Designing a small protein binder for dynein light chain

The site on dynein light chain poses a problem of mixed chemistry. Greasy and aromatic side chains lie close to charged ones and to exposed backbone groups. A binder has to cover the oily surface while offering a partner to each polar group that it takes away from water.

The target sequence is: MCDRKAVIKNADMLDEMQQDSVECATQALEKYNIEKDIAAHIKKQFDKKYNPTWHCIVGRNFGSYVTHETKHFIYFYLGQVAILLFKSD

The starting binder, a minibinder of 83 residues, is: MKVEVNEKERNILLEKKGRVLLVEFDEDGIVHNWLLMTEKGRPLDAEQYDAEEFRREQEGLSEEERIEVAVERMKGVLEELLQ

This is the structural model for those sequences.
Amino acid sequence: MCDRKAVIKNADMLDEMQQDSVECATQALEKYNIEKDIAAHIKKQFDKKYNPTWHCIVGRNFGSYVTHETKHFIYFYLGQVAILLFKSD
Amino acid sequence: MKVEVNEKERNILLEKKGRVLLVEFDEDGIVHNWLLMTEKGRPLDAEQYDAEEFRREQEGLSEEERIEVAVERMKGVLEELLQ
């Protein structure tokens, strides 16, 4: 299934992590229909692979408020869905 | 506390003590998520809600009433996060 086009809007993380975030979100959107389940899936995978504590929200247009000063951060679109994924301590 | 409701953009911005809470709601006034950040926009914390749970709980409310409830709820959230 390749119906959703990935567009990275802003990222402050390694290229491999960026690829993982897009792939993980693609899998989550294929498996879940509810935003909360999608966000929880992505957070859980990143906590497991890259250590806690990651936060993920699925929404529409929060990226204009967020700065790239954050370490371990990505904001991207997958189709019309916006995903923000970032690590906090 | 400063509060700004942007119905066109469908968000609520709350600010207190150098923290900004950005809240997104849908076209029916149902909150979907919030994002806590610094004044410069650095993300600090976030939560994704089950919007369908809110929709069922708020079925009898108008969009305006739902936004009013959201504002009061999110004030409480920001107060908790500031502790």

Every structure and binding outcome here comes from computation rather than experiment. Edits are always to the binder, and each variant is compared with the baseline, the best design up to that point.

What happens when D45K and Q48P are made together in the binder's fifth strand? Predicted affinity decreases sharply, and both are discarded. In the baseline, D45 hydrogen-bonds to target H55, while Q48 bonds to target E35 and the backbone of V58 and lies against K36, A39 and I57. The variant cannot be placed reliably. Lysine reverses a charge, and proline removes an amide and tends to disrupt strands, so either could be responsible.

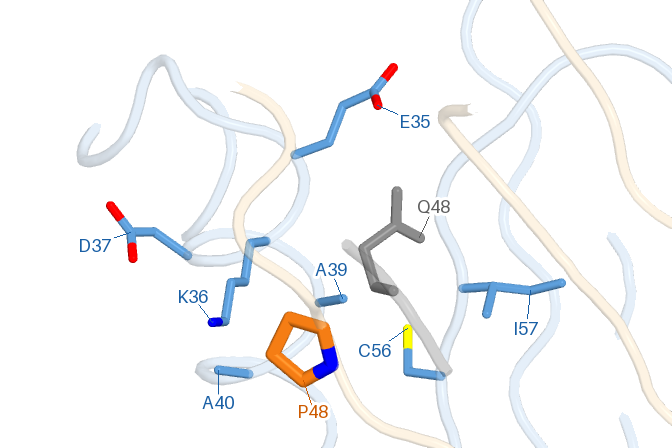
Q48P is overlaid on the earlier pose near target E35, K36, A39 and I57, with the old side chain gray, the new one orange and target residues blue. These views use one predicted model apiece and draw its polar contacts as dashes; the text follows the consensus of the predictions, so the two can differ.

How does the binder fare with E24N and L44F? Computed binding goes down a long way, so neither is kept. Binder E24, in the third strand, bonds to the backbone of target R60 and N61 and rests on F62. L44, in the fifth, only grazes target H55, F86 and S88. With no dependable model of the new complex, the shorter amide and the bulkier ring cannot be judged separately here.

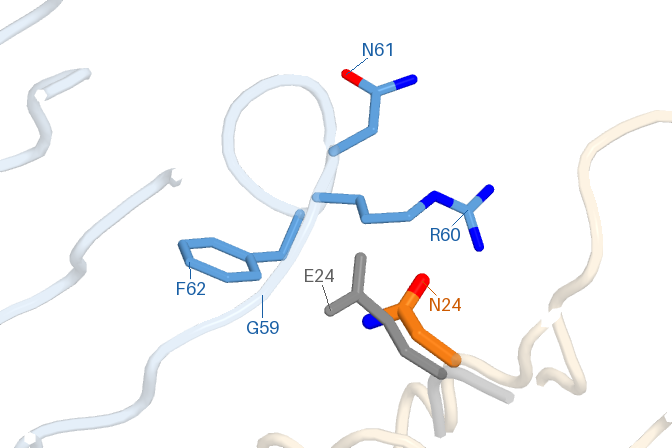
E24N is overlaid on the earlier pose beside target R60, N61 and F62.

What does P43A do in the loop before the fifth strand? Predicted affinity increases greatly, and this becomes the baseline. Proline lies against target V66, T70, F73 and F86. Alanine retains the F86 contact and makes a backbone hydrogen bond to T70, while the backbones of binder K40 and G41 gain bonds to target T67, and G41 to T70 too. Unlike proline, alanine has a backbone NH to donate, and it probably lets the whole loop settle against the threonines.

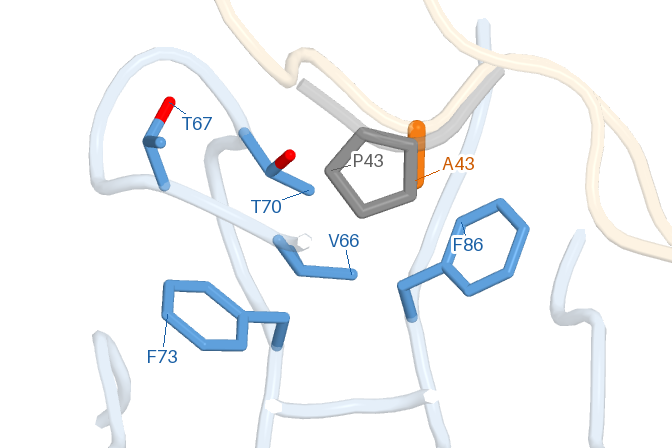
P43A is shown with target V66, T67, T70, F73 and F86.

And R10A combined with A46L? Computed binding goes down steeply, and the pair is dropped. Binder R10, in the second strand, sits near the like charge of target R60, while A46, in the fifth, rests on target F86. No clear binding position emerges. Removing a repulsion looks helpful on paper, so leucine may be too large here, though the arginine could also have a structural role.

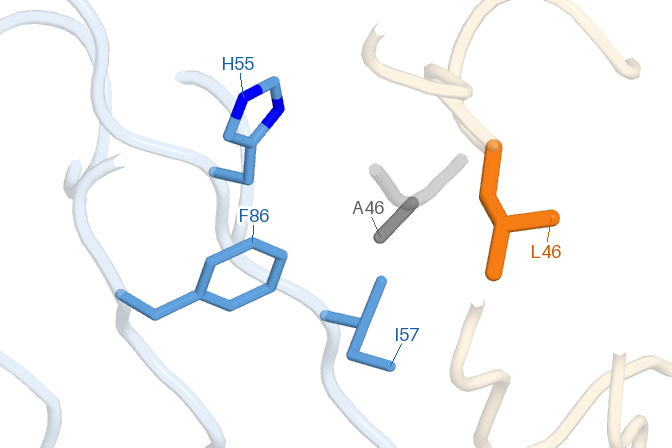
A46L is overlaid on the earlier pose near target H55, I57 and F86.

What follows from L22Y with Q48R? There is a large decrease in predicted affinity, and the baseline stands. L22, in the binder's third strand, nestles against target F62 and Y65, and Q48 bonds to target E35 and V58. The variant's placement is uncertain. Both replacements are bigger and could crowd the interface, and arginine would bring positive charge close to target K36 as well as to E35.

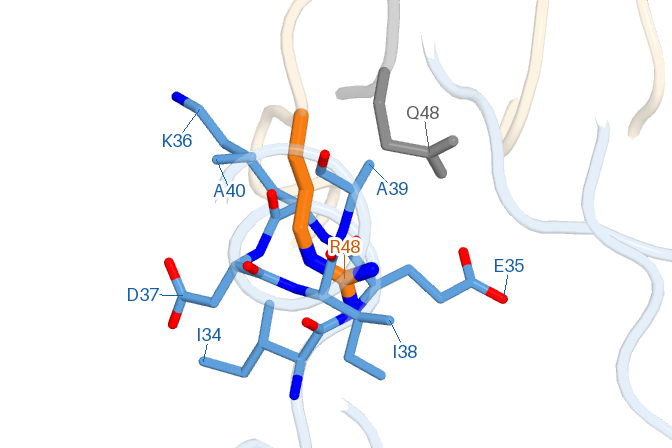
Q48R is overlaid on the earlier pose among target E35, K36 and A39.

What is the effect of F25Y, in the third strand, with E63K, in the second helix? Computed binding goes up, and both edits are carried forward. Neither position holds a steady target contact in the baseline. Afterwards, binder Y25 bonds to target R60 through its backbone rather than its new hydroxyl, and K63 still makes no lasting contact. The benefit may be indirect, and it cannot be assigned to either edit.

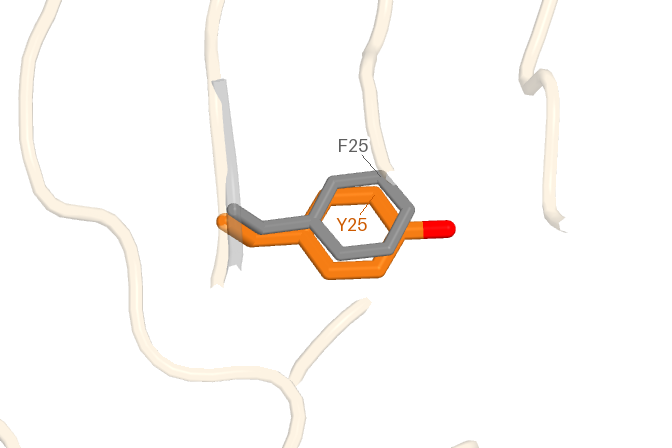
F25Y is shown with no target residue near enough to be drawn.

How does D50K, in the loop after the fifth strand, compare? Predicted affinity decreases heavily, and aspartate stays. Binder D50 just brushes target I34 and K36, and the lysine variant has no trustworthy pose. Putting a positive charge near K36 in place of a negative one may turn attraction into repulsion, since charges act even without close contact.

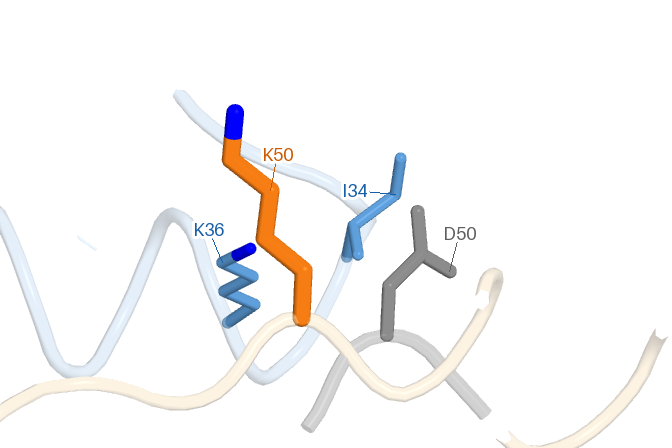
D50K is overlaid on the earlier pose next to target I34 and K36.

What about L22G on its own? Computed binding goes far down, so leucine remains. Glycine removes the side chain that meets target F62 and Y65, and the model no longer settles on a position for the binder. The likely costs are lost hydrophobic contact with those rings and a more flexible strand.

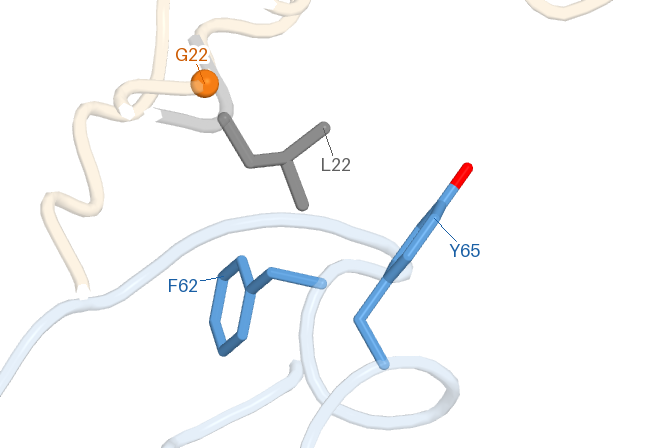
L22G is overlaid on the earlier pose by target F62 and Y65.

What does M37F bring to the fourth strand? Predicted affinity is essentially unchanged, and the baseline keeps methionine. Both side chains lie against target Y65. This spot seems to accept either a flexible hydrophobic chain or an aromatic ring.

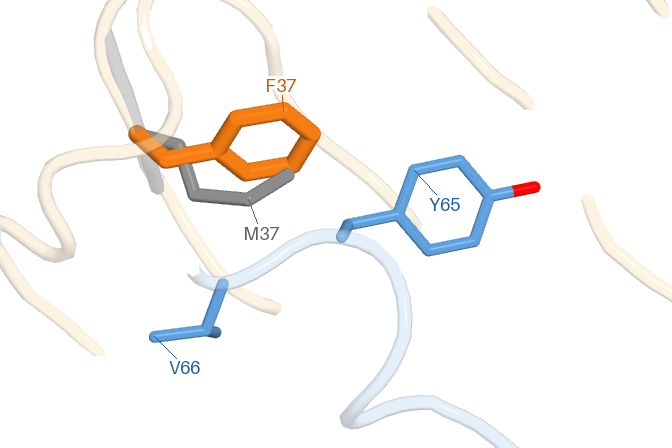
M37F is shown beside target Y65 and V66.

How do H32I and L44H work out? Together they send computed binding down sharply, and neither is adopted. H32, in the binder's fourth strand, hydrogen-bonds to target E35, which isoleucine's side chain cannot do. At position 44, a polar ring replaces a leucine that hardly meets the target. The resulting complex is too uncertain to show which change matters.

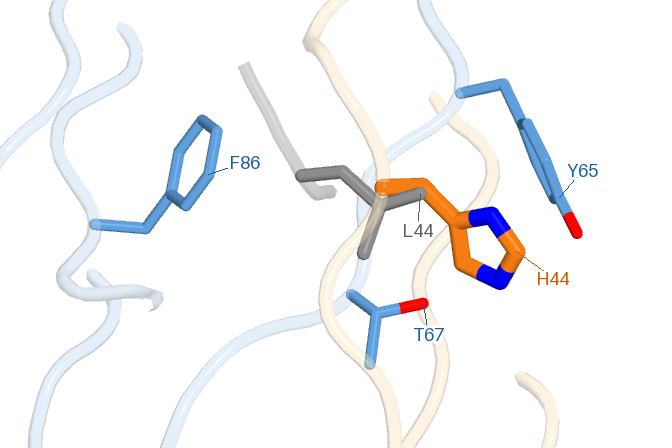
L44H is shown near target Y65, T67 and F86.

What if E24N is paired with A43P? Predicted affinity decreases, and both are set aside. Binder N24 still touches target F62 but lacks glutamate's bonds to the backbone of R60, N61 and F62. Proline lies on target V66, T70 and F86 without alanine's bond to T70. Binder Y25 also loses its bond to R60, and L22 its contact with F62. The earlier gain from P43A makes proline a reasonable suspect, though asparagine may contribute.

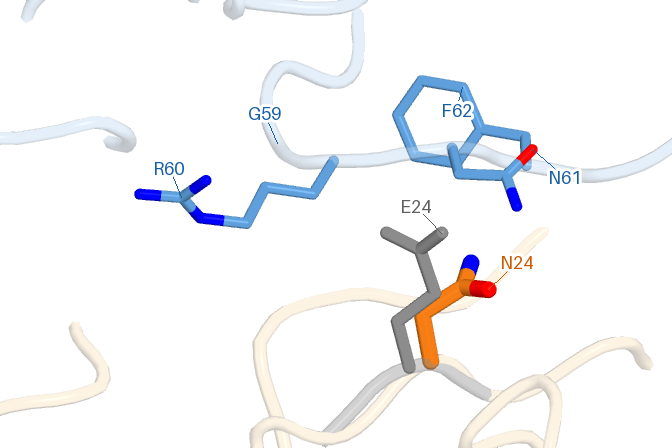
E24N is shown with target G59, R60, N61 and F62.

What does L44F do alone? Computed binding goes down by a wide margin, and the edit is rejected. Leucine only skims target H55, F86 and S88, yet with phenylalanine no convincing complex forms. Those light contacts do not explain the loss, though the ring may disturb the neighboring loop or the binder's own packing. This edit could account for the earlier result of E24N with L44F.

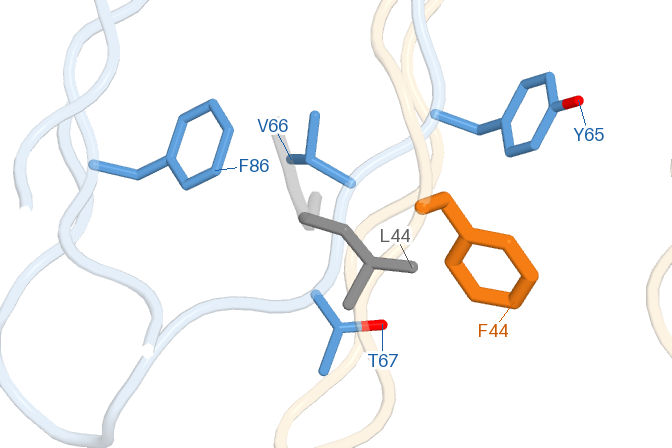
L44F is shown near target Y65, V66, T67 and F86.

And E47M, further along the same strand? A large decrease in predicted affinity leaves the baseline as it is. Binder E47 makes only glancing contact with target I57, and the methionine variant cannot be positioned with confidence. The contacts offer no explanation, and a greasy side chain near I57 is evidently no guarantee of improvement.

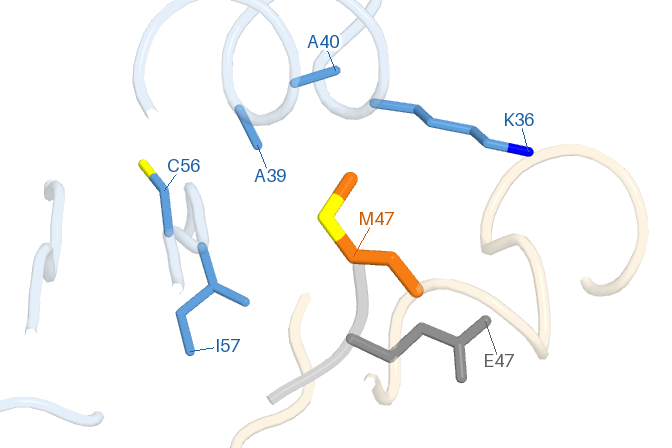
E47M is overlaid on the earlier pose near target K36, A39 and I57.

What comes of two loop edits, E9S and R42H? Computed binding goes down, and they are not retained. Binder E9 has a backbone bond to target R60, whereas serine makes no steady contact. H42 lies against target E69 and T70 much as arginine does, but being mostly neutral it probably complements E69 less well. Binder Y25 also loses its bond to R60, and A46 its contact with target I57. Either edit could be the cause.

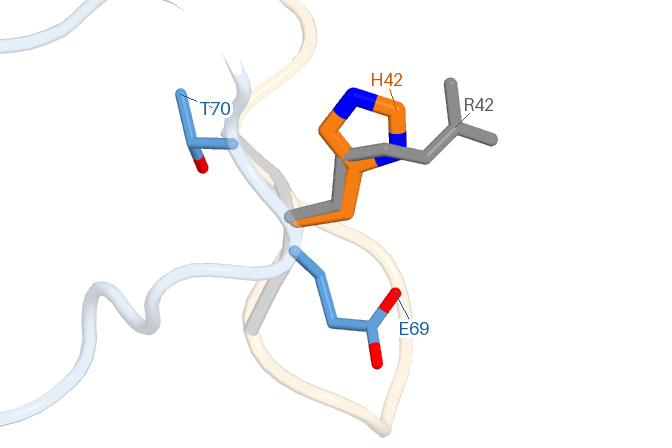
R42H is shown against target E69 and T70.

What happens with E24D and G41A? Predicted affinity decreases markedly, a large loss that rules out the pair. Binder E24 reaches the backbone of target R60, N61 and F62, and G41 uses its own backbone to bond to target T67 and T70. The variant yields no reliable pose. Aspartate has less reach, and alanine's methyl may obstruct a loop shape that glycine allows, but the two effects are not separated.

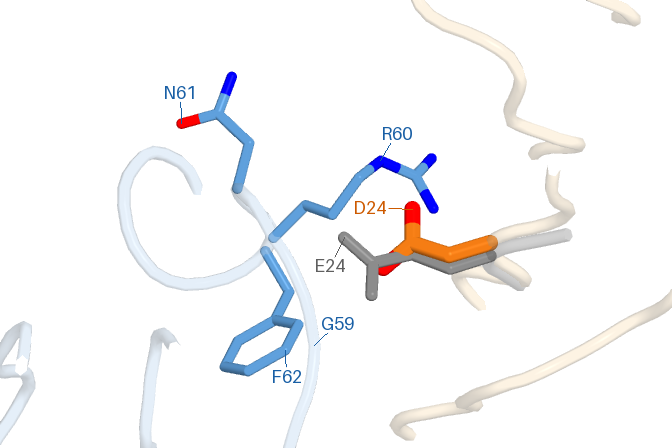
E24D is overlaid on the earlier pose beside target R60, N61 and F62.

How does N33Q, in the fourth strand, fare alongside Q48A? Computed binding goes down, so the baseline holds. Binder Q33 keeps asparagine's contact with target I57 and its bond to the V58 backbone, and adds packing against V58 and F62. A48 gives up glutamine's bonds to target E35 and V58 and scarcely reaches its neighbors. Binder E24, H32 and L35 gain some packing, although E24 loses its bond to target F62. The missing Q48 bonds plausibly outweigh the added contact.

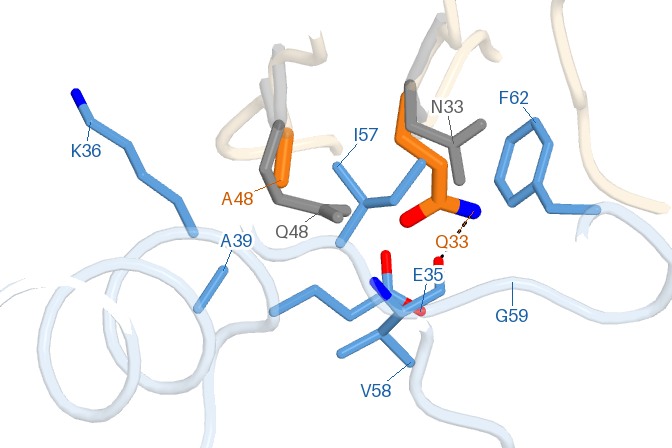
Q48A and N33Q are shown with target E35, K36, A39, I57, V58 and F62.

What about L22I together with D50A? Predicted affinity decreases steeply, and both are dropped. Isoleucine branches closer to the backbone than leucine and may fit target F62 and Y65 differently, while alanine removes the negative charge near target K36. With the binder's placement unresolved, neither edit can be singled out.

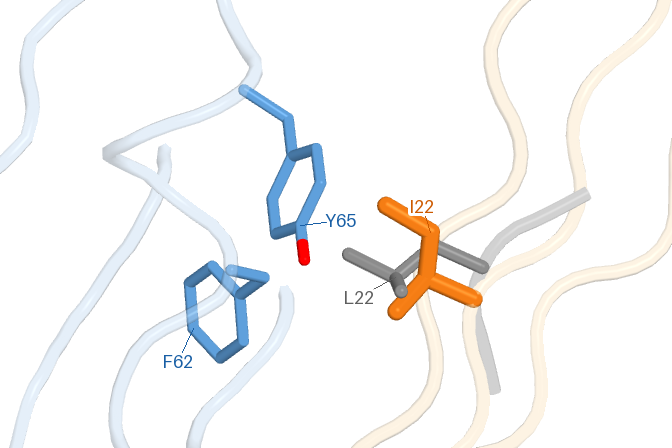
L22I is overlaid on the earlier pose by target F62 and Y65.

What results when E24N is joined by N33A? Computed binding goes up, and both edits enter the baseline. Binder N24 keeps the bond to the target R60 backbone and the contact with F62, giving up the bonds to N61 and F62. A33 loses the bond to target V58 but lies against both I57 and F62, and binder L35 now reaches F62 too. Binder Y25 loses its R60 bond, and Q48 its packing on I57 and V58. Better hydrophobic fit may outweigh these losses, though neither edit is tested alone.

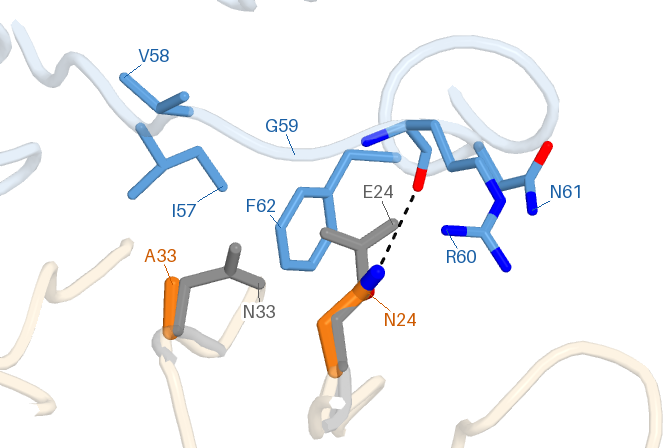
E24N and N33A are shown with target I57, V58, R60, N61 and F62.

The best design overall carries E24N, F25Y, N33A, P43A and E63K. Its predicted affinity is far higher than at the start, and its interface is modelled with confidence.

Its sequence is: MKVEVNEKERNILLEKKGRVLLVNYDEDGIVHAWLLMTEKGRALDAEQYDAEEFRREQEGLSKEERIEVAVERMKGVLEELLQ

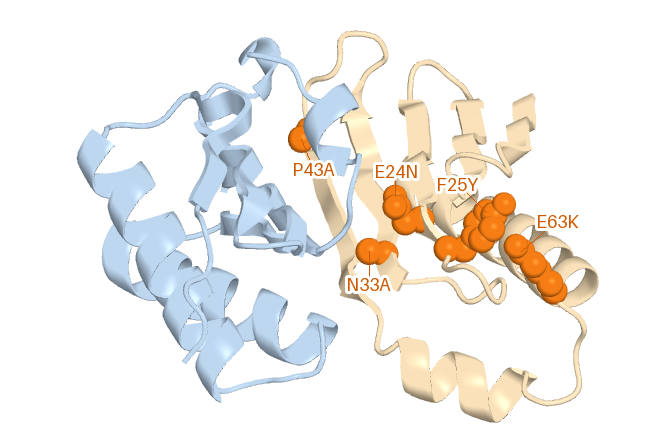
The whole final complex has the target in pale blue, the binder in pale orange and the side chains that differ from the start as orange spheres.

What, then, does this target want? The predictions favor a hydrophobic center, with binder L22, A33, L35 and A46 covering target I57, F62, Y65, L84 and F86, and methionine or phenylalanine at 37 against Y65. They also favor a loop whose backbone, at binder K40, G41 and A43, bonds to target T67 and T70. Alanine in place of proline at 43 is the clearest single gain.

Around the center, the favored design keeps polar partners: binder H32 and Q48 for target E35, D45 for H55, and N24 for the R60 backbone, with R42 beside target E69. Much of this support comes from paired edits, so the individual roles are less certain. The predictions argue against glycine at binder position 22, phenylalanine at 44, methionine at 47 and lysine at 50. The last three positions make little contact with the target, so a light touch should not be taken as freedom to change a residue.